Engineer: How does a nanobody grip a site that mixes exposed hydrophobic side chains with acidic and basic ones, across helix, strand and loop? The target is an Arm DNA-binding domain-containing protein from Sphingomonadaceae.

Target sequence: MVLTDTAIRNAKPADKPYKVTDSQGLYLLVNPRGSKLWRIKYRIDGVERKLSLGAYPEITLAEARAARDVKRRSKGTPDRRRRGTPFSDNMMLVC

Starting nanobody: QVQLQESGGGLVQPGGSLRLSCAASGTGSLSSNVGWYRQAPGKERELVASIIRNRIPIYAESVEGRFTISRDNVKNTLYLQMNSLKPEDTAMYYCRDFYTGSWGQGTQVTVSS

Co-folded model of the target and the binder:
Amino acid sequence: MVLTDTAIRNAKPADKPYKVTDSQGLYLLVNPRGSKLWRIKYRIDGVERKLSLGAYPEITLAEARAARDVKRRSKGTPDRRRRGTPFSDNMMLVC
Amino acid sequence: QVQLQESGGGLVQPGGSLRLSCAASGTGSLSSNVGWYRQAPGKERELVASIIRNRIPIYAESVEGRFTISRDNVKNTLYLQMNSLKPEDTAMYYCRDFYTGSWGQGTQVTVSS
């Protein structure tokens, strides 16, 4: 599922924290008090790891996606197996 | 090419604080994408904190709320403020420039009573 700003704004607090997922490990954690926190999850050798980015709307959806893309390409080393997408920043090996 | 030198490590008691520095030198500056990693003996190197596009701080969940990454572009230096240190934070800490892939030599942080 791909998030939109409308979907994020419509995500109402609930009694328990819940996740609203974008793609490739990026999600928004919606807390009962109303904060909306960006997280990135990923796996290395079956072990899940989580990264924290900050809050929506201070960190926009576009910014959160950009950070996900940088971390995905820079985690652990280059992933040339995926026909690496060229980034303007060229943070990873590019062929 | 950027050359990186970490400093500020040491021995500290649990609950203590340290500030790590990573000075960049050579013919270039730190890129817009930089970060800190750590490696304990026998474990893989793991991301601790990074700044993406000069703006977006990213933290491992295990250090969120205790560590703060920052940079001073005039001094060409990356920092890691580490508060509320725990024994599990014991590791060699490395800075990395994600554009060049360069690593520093590392600075040891030991948290022990």

Analyst: It has to cover nonpolar surface while giving nearby charges and backbone groups suitable partners. All structures and outcomes here are computed predictions, not experimental measurements. Numbering runs sequentially along each chain, with no antibody scheme.

Engineer: Each round modifies the incumbent, the best design so far. What does Ile52Asp+Arg55Leu do in CDR2?

Analyst: It is predicted to impair binding. The binder's Ile52 rests on target Val70 and Lys71, while its Arg55 forms a salt bridge with target Glu63 and hydrogen-bonds to the Glu58 backbone. The variant has no reliable placement. Burying a charge or removing the salt bridge could each be responsible.

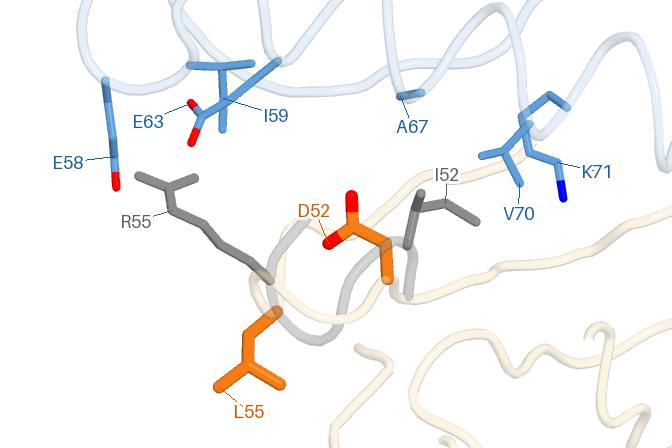
Ile52Asp+Arg55Leu is overlaid on the earlier pose near Glu63 and Val70, with old side chains gray, new ones orange and target residues blue. The close-ups each come from a single predicted structure, whose polar contacts are dashed; only those that persist from model to model count as bonds in the text.

Engineer: What about Arg55Leu+Tyr59Trp+Phe98His?

Analyst: Predicted binding is reduced, again without a dependable pose. Leucine cannot reproduce Arg55's polar bonds, but the changes also involve Tyr59, which pairs backbones with target Ser52, and CDR3's Phe98, which lies against target Met91. The blame cannot be divided.

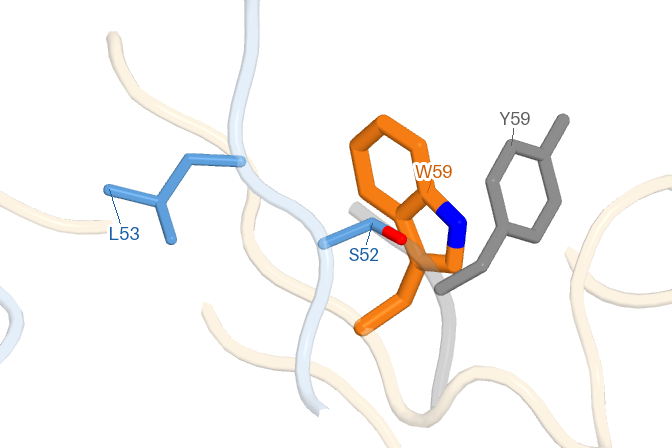
Tyr59Trp is shown beside target Ser52 and Leu53.

Engineer: And Phe98Met alone?

Analyst: That gives a large predicted gain and becomes the incumbent. The nanobody shifts, position 98 trades target Met91 for Ser74, and framework Glu44 meets target Ile44. A flexible, unbranched side chain may settle beside the end of the target helix more easily than a rigid ring.

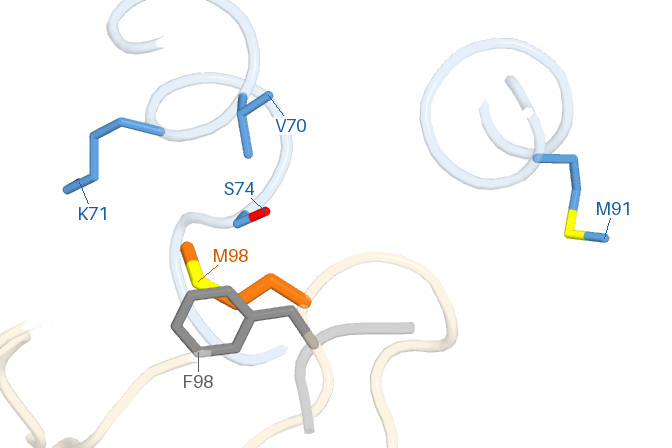
Phe98Met is shown with target Val70, Ser74 and Met91.

Engineer: How does Asn33Leu+Arg55Glu+Tyr99Phe fare?

Analyst: It underperforms badly in silico and cannot be placed with confidence. In the incumbent, CDR1's Asn33 touches target Val70 and CDR3's Tyr99 touches target Leu93. Glu55 would face the like charge of target Glu63, a plausible cause that this combination does not isolate.

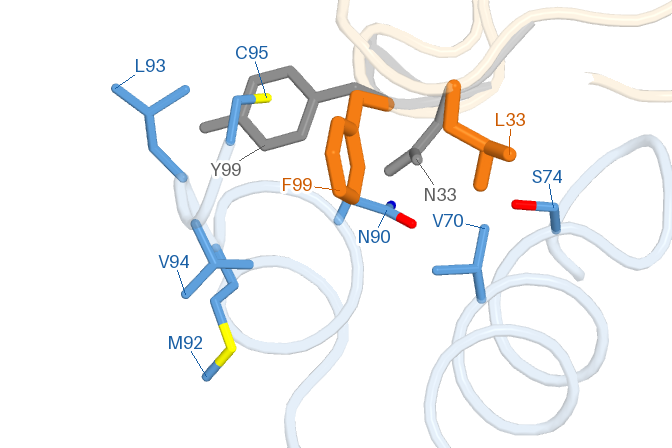
Asn33Leu and Tyr99Phe are overlaid on the earlier pose near target Val70 and Leu93.

Engineer: What happens with Ile56Leu?

Analyst: It is expected to reduce affinity sharply. This CDR2 isoleucine sits against Glu63 and Ala67 on the target helix. Leucine keeps Glu63 but exchanges Ala67 for Ile59, and the pose moves, bringing binder Trp103 onto target Pro78. The two side chains are isomers, so branching geometry probably matters.

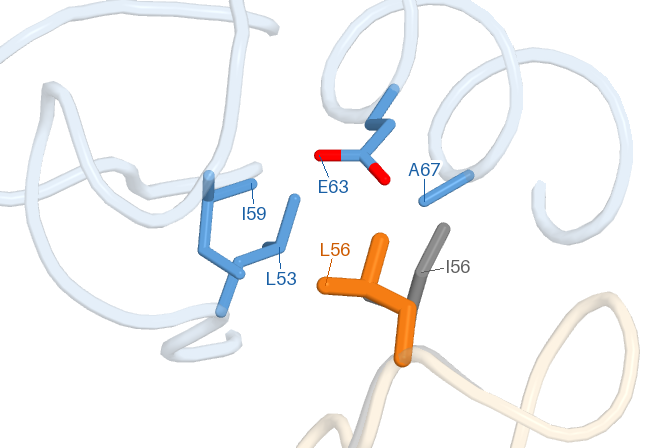
Ile56Leu is shown among target Ile59, Glu63 and Ala67.

Engineer: And Ile56Leu+Tyr59Leu?

Analyst: The pair is a predicted loss. Leu56 again misses target Ala67, and binder Arg53 leaves target Ala66, although Arg96 and Trp103 pick up target Ser74 and Pro78. Leu59 keeps the backbone bond to target Ser52. The loss is milder than with Ile56Leu alone, hinting that Leu59 compensates somewhat.

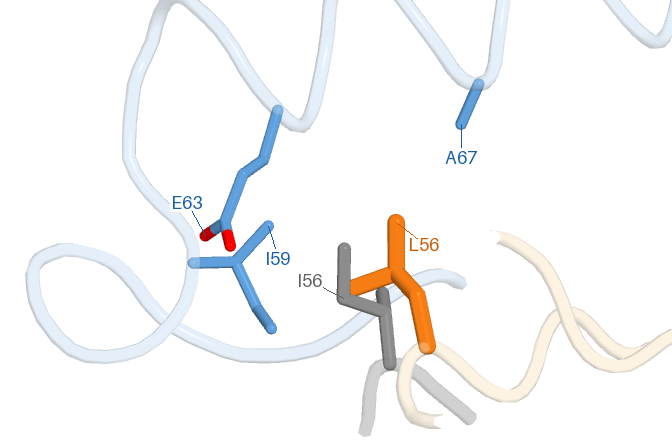
Ile56Leu is shown near target Ile59, Glu63 and Ala67.

Engineer: What comes of Tyr59Leu+Tyr99Phe+Thr100Ser?

Analyst: Predicted binding is improved, and all three carry forward. Leu59 preserves the backbone pairing, Phe99 only grazes target Leu93, and position 100 has no lasting contact before or after. As the pose adjusts, binder Ile56 gains target Ile59 and Arg96 gains target Ser74, while Glu64 loses its packing against target Ser52. Reseating may explain the gain, but no single change can claim it.

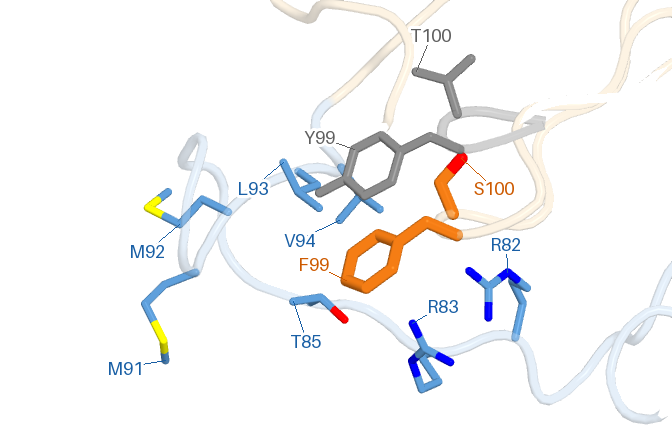
Tyr99Phe and Thr100Ser are shown near target Met91, Met92 and Leu93.

Engineer: How about Met98Tyr+Ser100Phe+Gly101Trp in CDR3?

Analyst: A large predicted loss follows. Met98 now lies against target Val70, and tyrosine gives that up. Phe100 finds no steady partner, and Trp101 merely brushes target Arg83 and Phe87. Binder Asn33 also leaves Val70, so the added bulk seems to cost helix contact for little return.

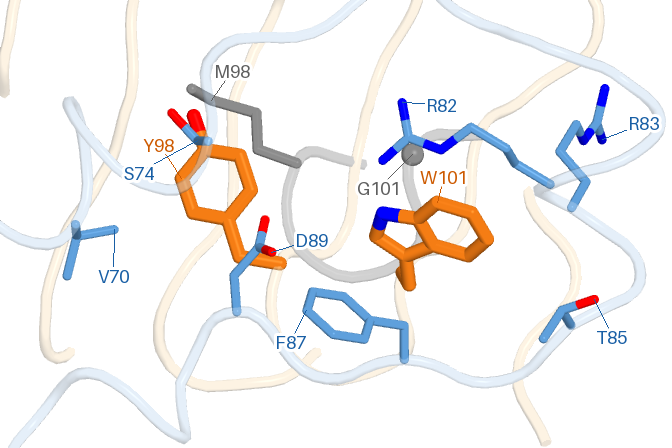
Met98Tyr and Gly101Trp are shown with target Val70, Arg83 and Phe87.

Engineer: What does Gly28Asp+Arg55Gly do?

Analyst: It is predicted to impair binding severely, leaving no trustworthy pose. CDR1's Gly28 has no regular target contact, whereas removing Arg55's side chain forfeits the bonds to target Glu58 and Glu63. That is the likelier culprit, though Asp28 may contribute.

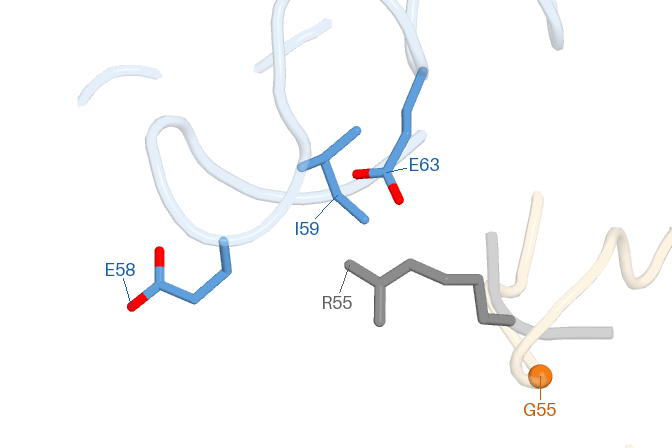
Arg55Gly is overlaid on the earlier pose beside target Glu58 and Glu63.

Engineer: And Met98Phe?

Analyst: This reversal strongly underperforms in silico. Methionine packs against target Val70, while the ring only skims Val70 and Ser74. The binder shifts, its Glu44 leaving target Ile44 and its Arg96 leaving Ser74. Methionine's apparent advantage in fit thus holds in both directions.

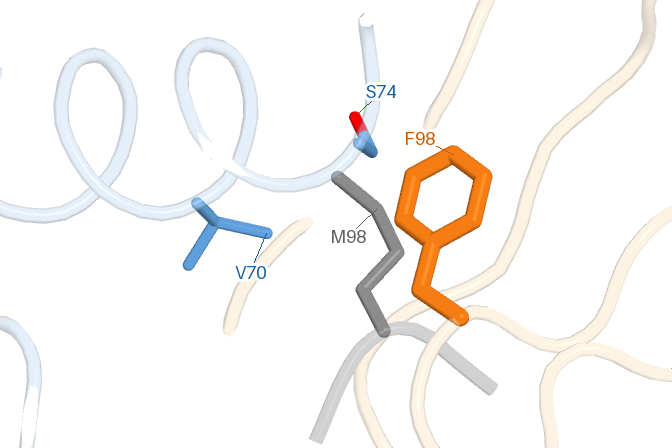
Met98Phe is shown beside target Val70 and Ser74.

Engineer: What about Pro57Lys+Gly101Arg?

Analyst: The pair is expected to enhance affinity and becomes the incumbent. Lys57, like the proline, makes only glancing contact with target Ser52 and Leu53, and Arg101 newly brushes target Arg73. Binder Ile56 moves from target Ile59 back to Ala67. Replacing proline could let CDR2 relax, but the direct contacts do not explain the gain.

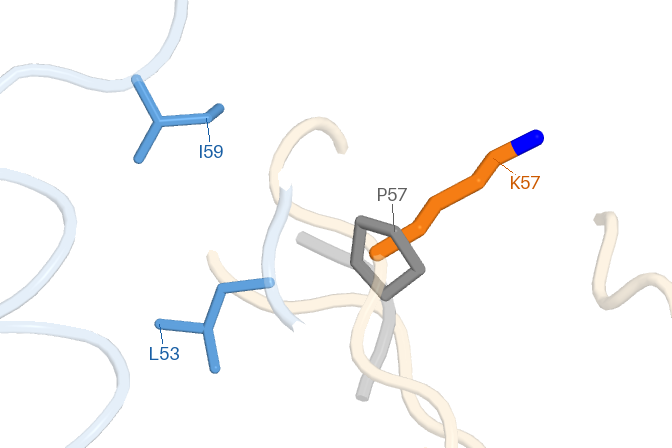
Pro57Lys is shown near target Leu53 and Ile59.

Engineer: How does Arg55Gly behave alone?

Analyst: Predicted binding is reduced. Glycine loses both the Glu63 salt bridge and the Glu58 backbone bond on the target. Farther away, binder Asn33, Ile56 and Arg96 lose contacts with target Val70, Ala67 and Ser74 respectively. The arginine appears to hold the wider interface in position.

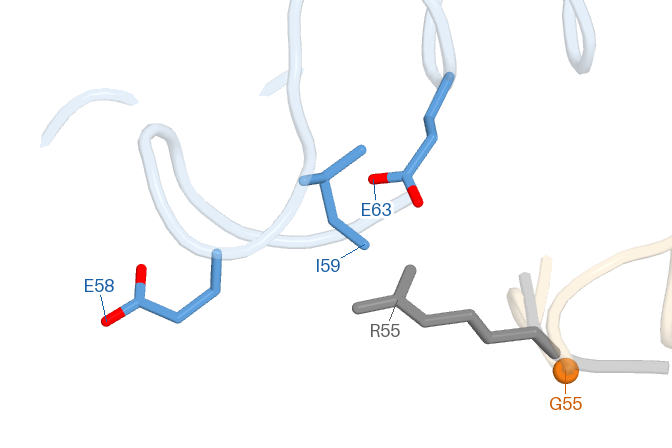
Arg55Gly is shown with target Glu58, Ile59 and Glu63.

Engineer: And Ser102Thr?

Analyst: Predicted binding is essentially unchanged, so the incumbent stays. Neither side chain at this CDR3 position engages the target consistently, so the extra methyl group presumably has nothing to act on.

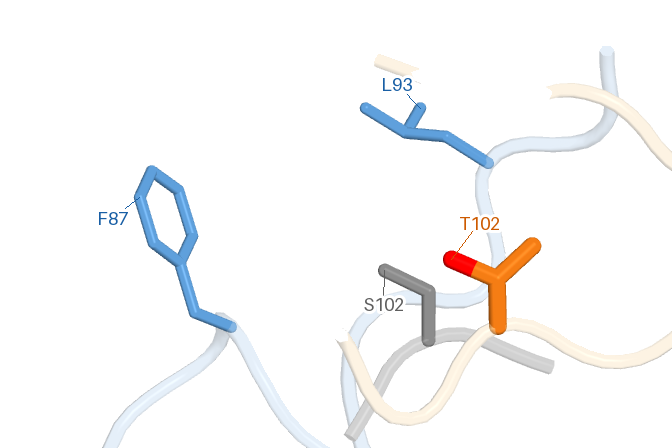
Ser102Thr is shown with target Phe87 and Leu93.

Engineer: What is the effect of Ile52Leu+Arg96His?

Analyst: It underperforms in silico. Leu52 retains target Ala67 and Val70, but His96 loses arginine's hydrogen bonds to the target backbone at Ser74 and Lys75. Binder Asn33 leaves Val70, while Glu64 gains a salt bridge with target Arg39. Histidine's shorter reach is a likely cause, although Leu52 is not cleared.

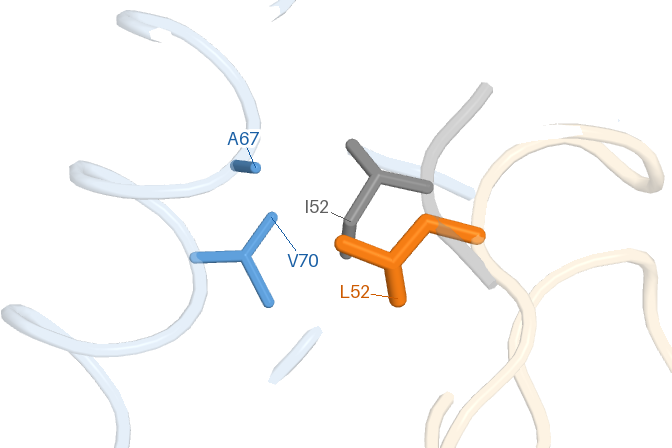
Ile52Leu is shown against target Ala67 and Val70.

Engineer: What about Leu59Tyr+Met98Tyr+Arg101Gly?

Analyst: These are predicted to impair binding. Tyr59 keeps the pairing with target Ser52. Tyr98 still touches target Val70 and Ser74 but loses the hydrogen bond from its own backbone to Ser74, and Gly101 drops the faint contact with target Arg73. A ring at 98 may displace the loop, though the other changes could share the blame.

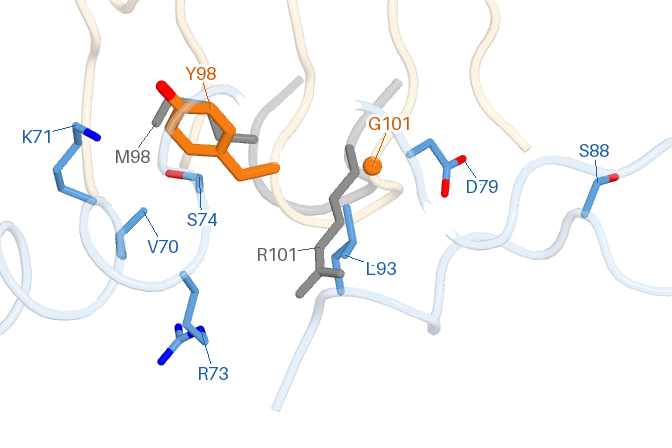
Met98Tyr and Arg101Gly are shown near target Val70, Arg73 and Ser74.

Engineer: And Ile52Thr+Arg101Ile+Ser102Leu?

Analyst: The predicted loss is large, with no credible pose. Binder positions 101 and 102 have little or no target contact to lose. Threonine is smaller and more polar than Ile52, so poorer coverage of target Ala67 and Val70 is a reasonable, unproven explanation.

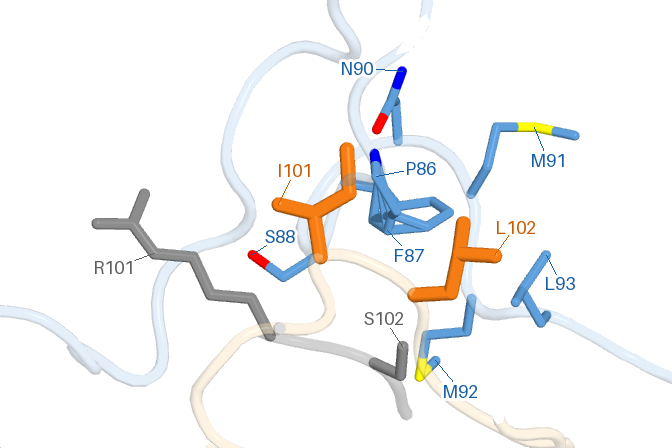
Arg101Ile and Ser102Leu are overlaid on the earlier pose near target Phe87, Met91 and Leu93.

Engineer: What does Ile58Arg do?

Analyst: It is expected to reduce affinity greatly, and no convincing pose emerges. CDR2's Ile58 nestles against Leu51 and Leu53 on the target strand. Arginine would put a long, charged side chain on that greasy patch, probably at a steep cost in lost hydration.

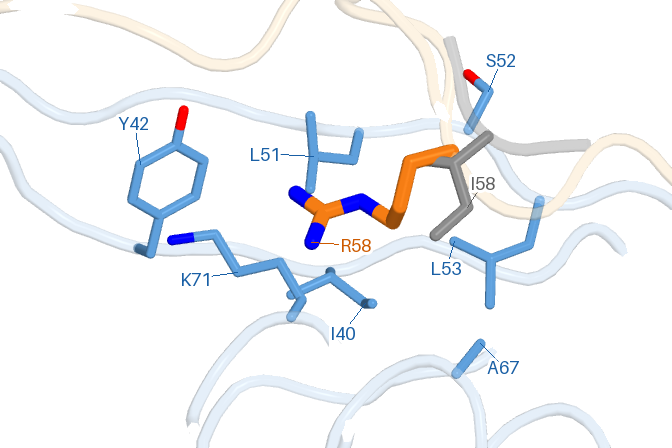
Ile58Arg is overlaid on the earlier pose near target Leu51, Leu53 and Lys71.

Engineer: Which design comes out best overall?

Analyst: The one carrying Pro57Lys+Tyr59Leu+Phe98Met+Tyr99Phe+Thr100Ser+Gly101Arg. It far outperforms the start in silico, and its interface is predicted with confidence.

Final nanobody: QVQLQESGGGLVQPGGSLRLSCAASGTGSLSSNVGWYRQAPGKERELVASIIRNRIKILAESVEGRFTISRDNVKNTLYLQMNSLKPEDTAMYYCRDMFSRSWGQGTQVTVSS

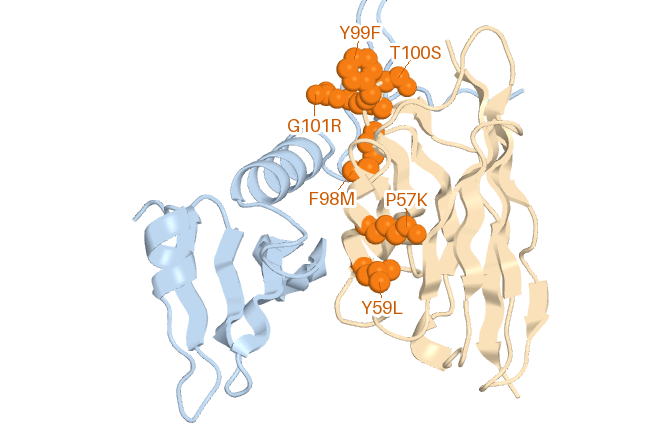
The final complex shows the target in pale blue and the binder in pale orange, with side chains that differ from the start as orange spheres.

Engineer: So what does this target want from a binder?

Analyst: The predictions favor a hydrophobic CDR2 center, with Ile52 and Ile56 on the target helix around Ala67 and Val70, and Ile58 on target Leu51 and Leu53. At its edge, they favor Arg55 reaching target Glu63 and the Glu58 backbone. Binder positions 59 and 61 pair backbones with target Ser52 and Lys50, and framework Glu46 and Glu61 complement target Arg49 and Arg39, though those glutamates are never varied. In CDR3, flexible Met98 suits target Val70 and Ser74, while Arg96 supplies the reach to bond with the neighboring target backbone.

The predictions argue against removing Arg55, putting leucine at 56, charging position 58 or placing phenylalanine at 98. Polar residues at 52, histidine at 96 and tyrosine at 98 also look best avoided, although that evidence comes only from combined changes.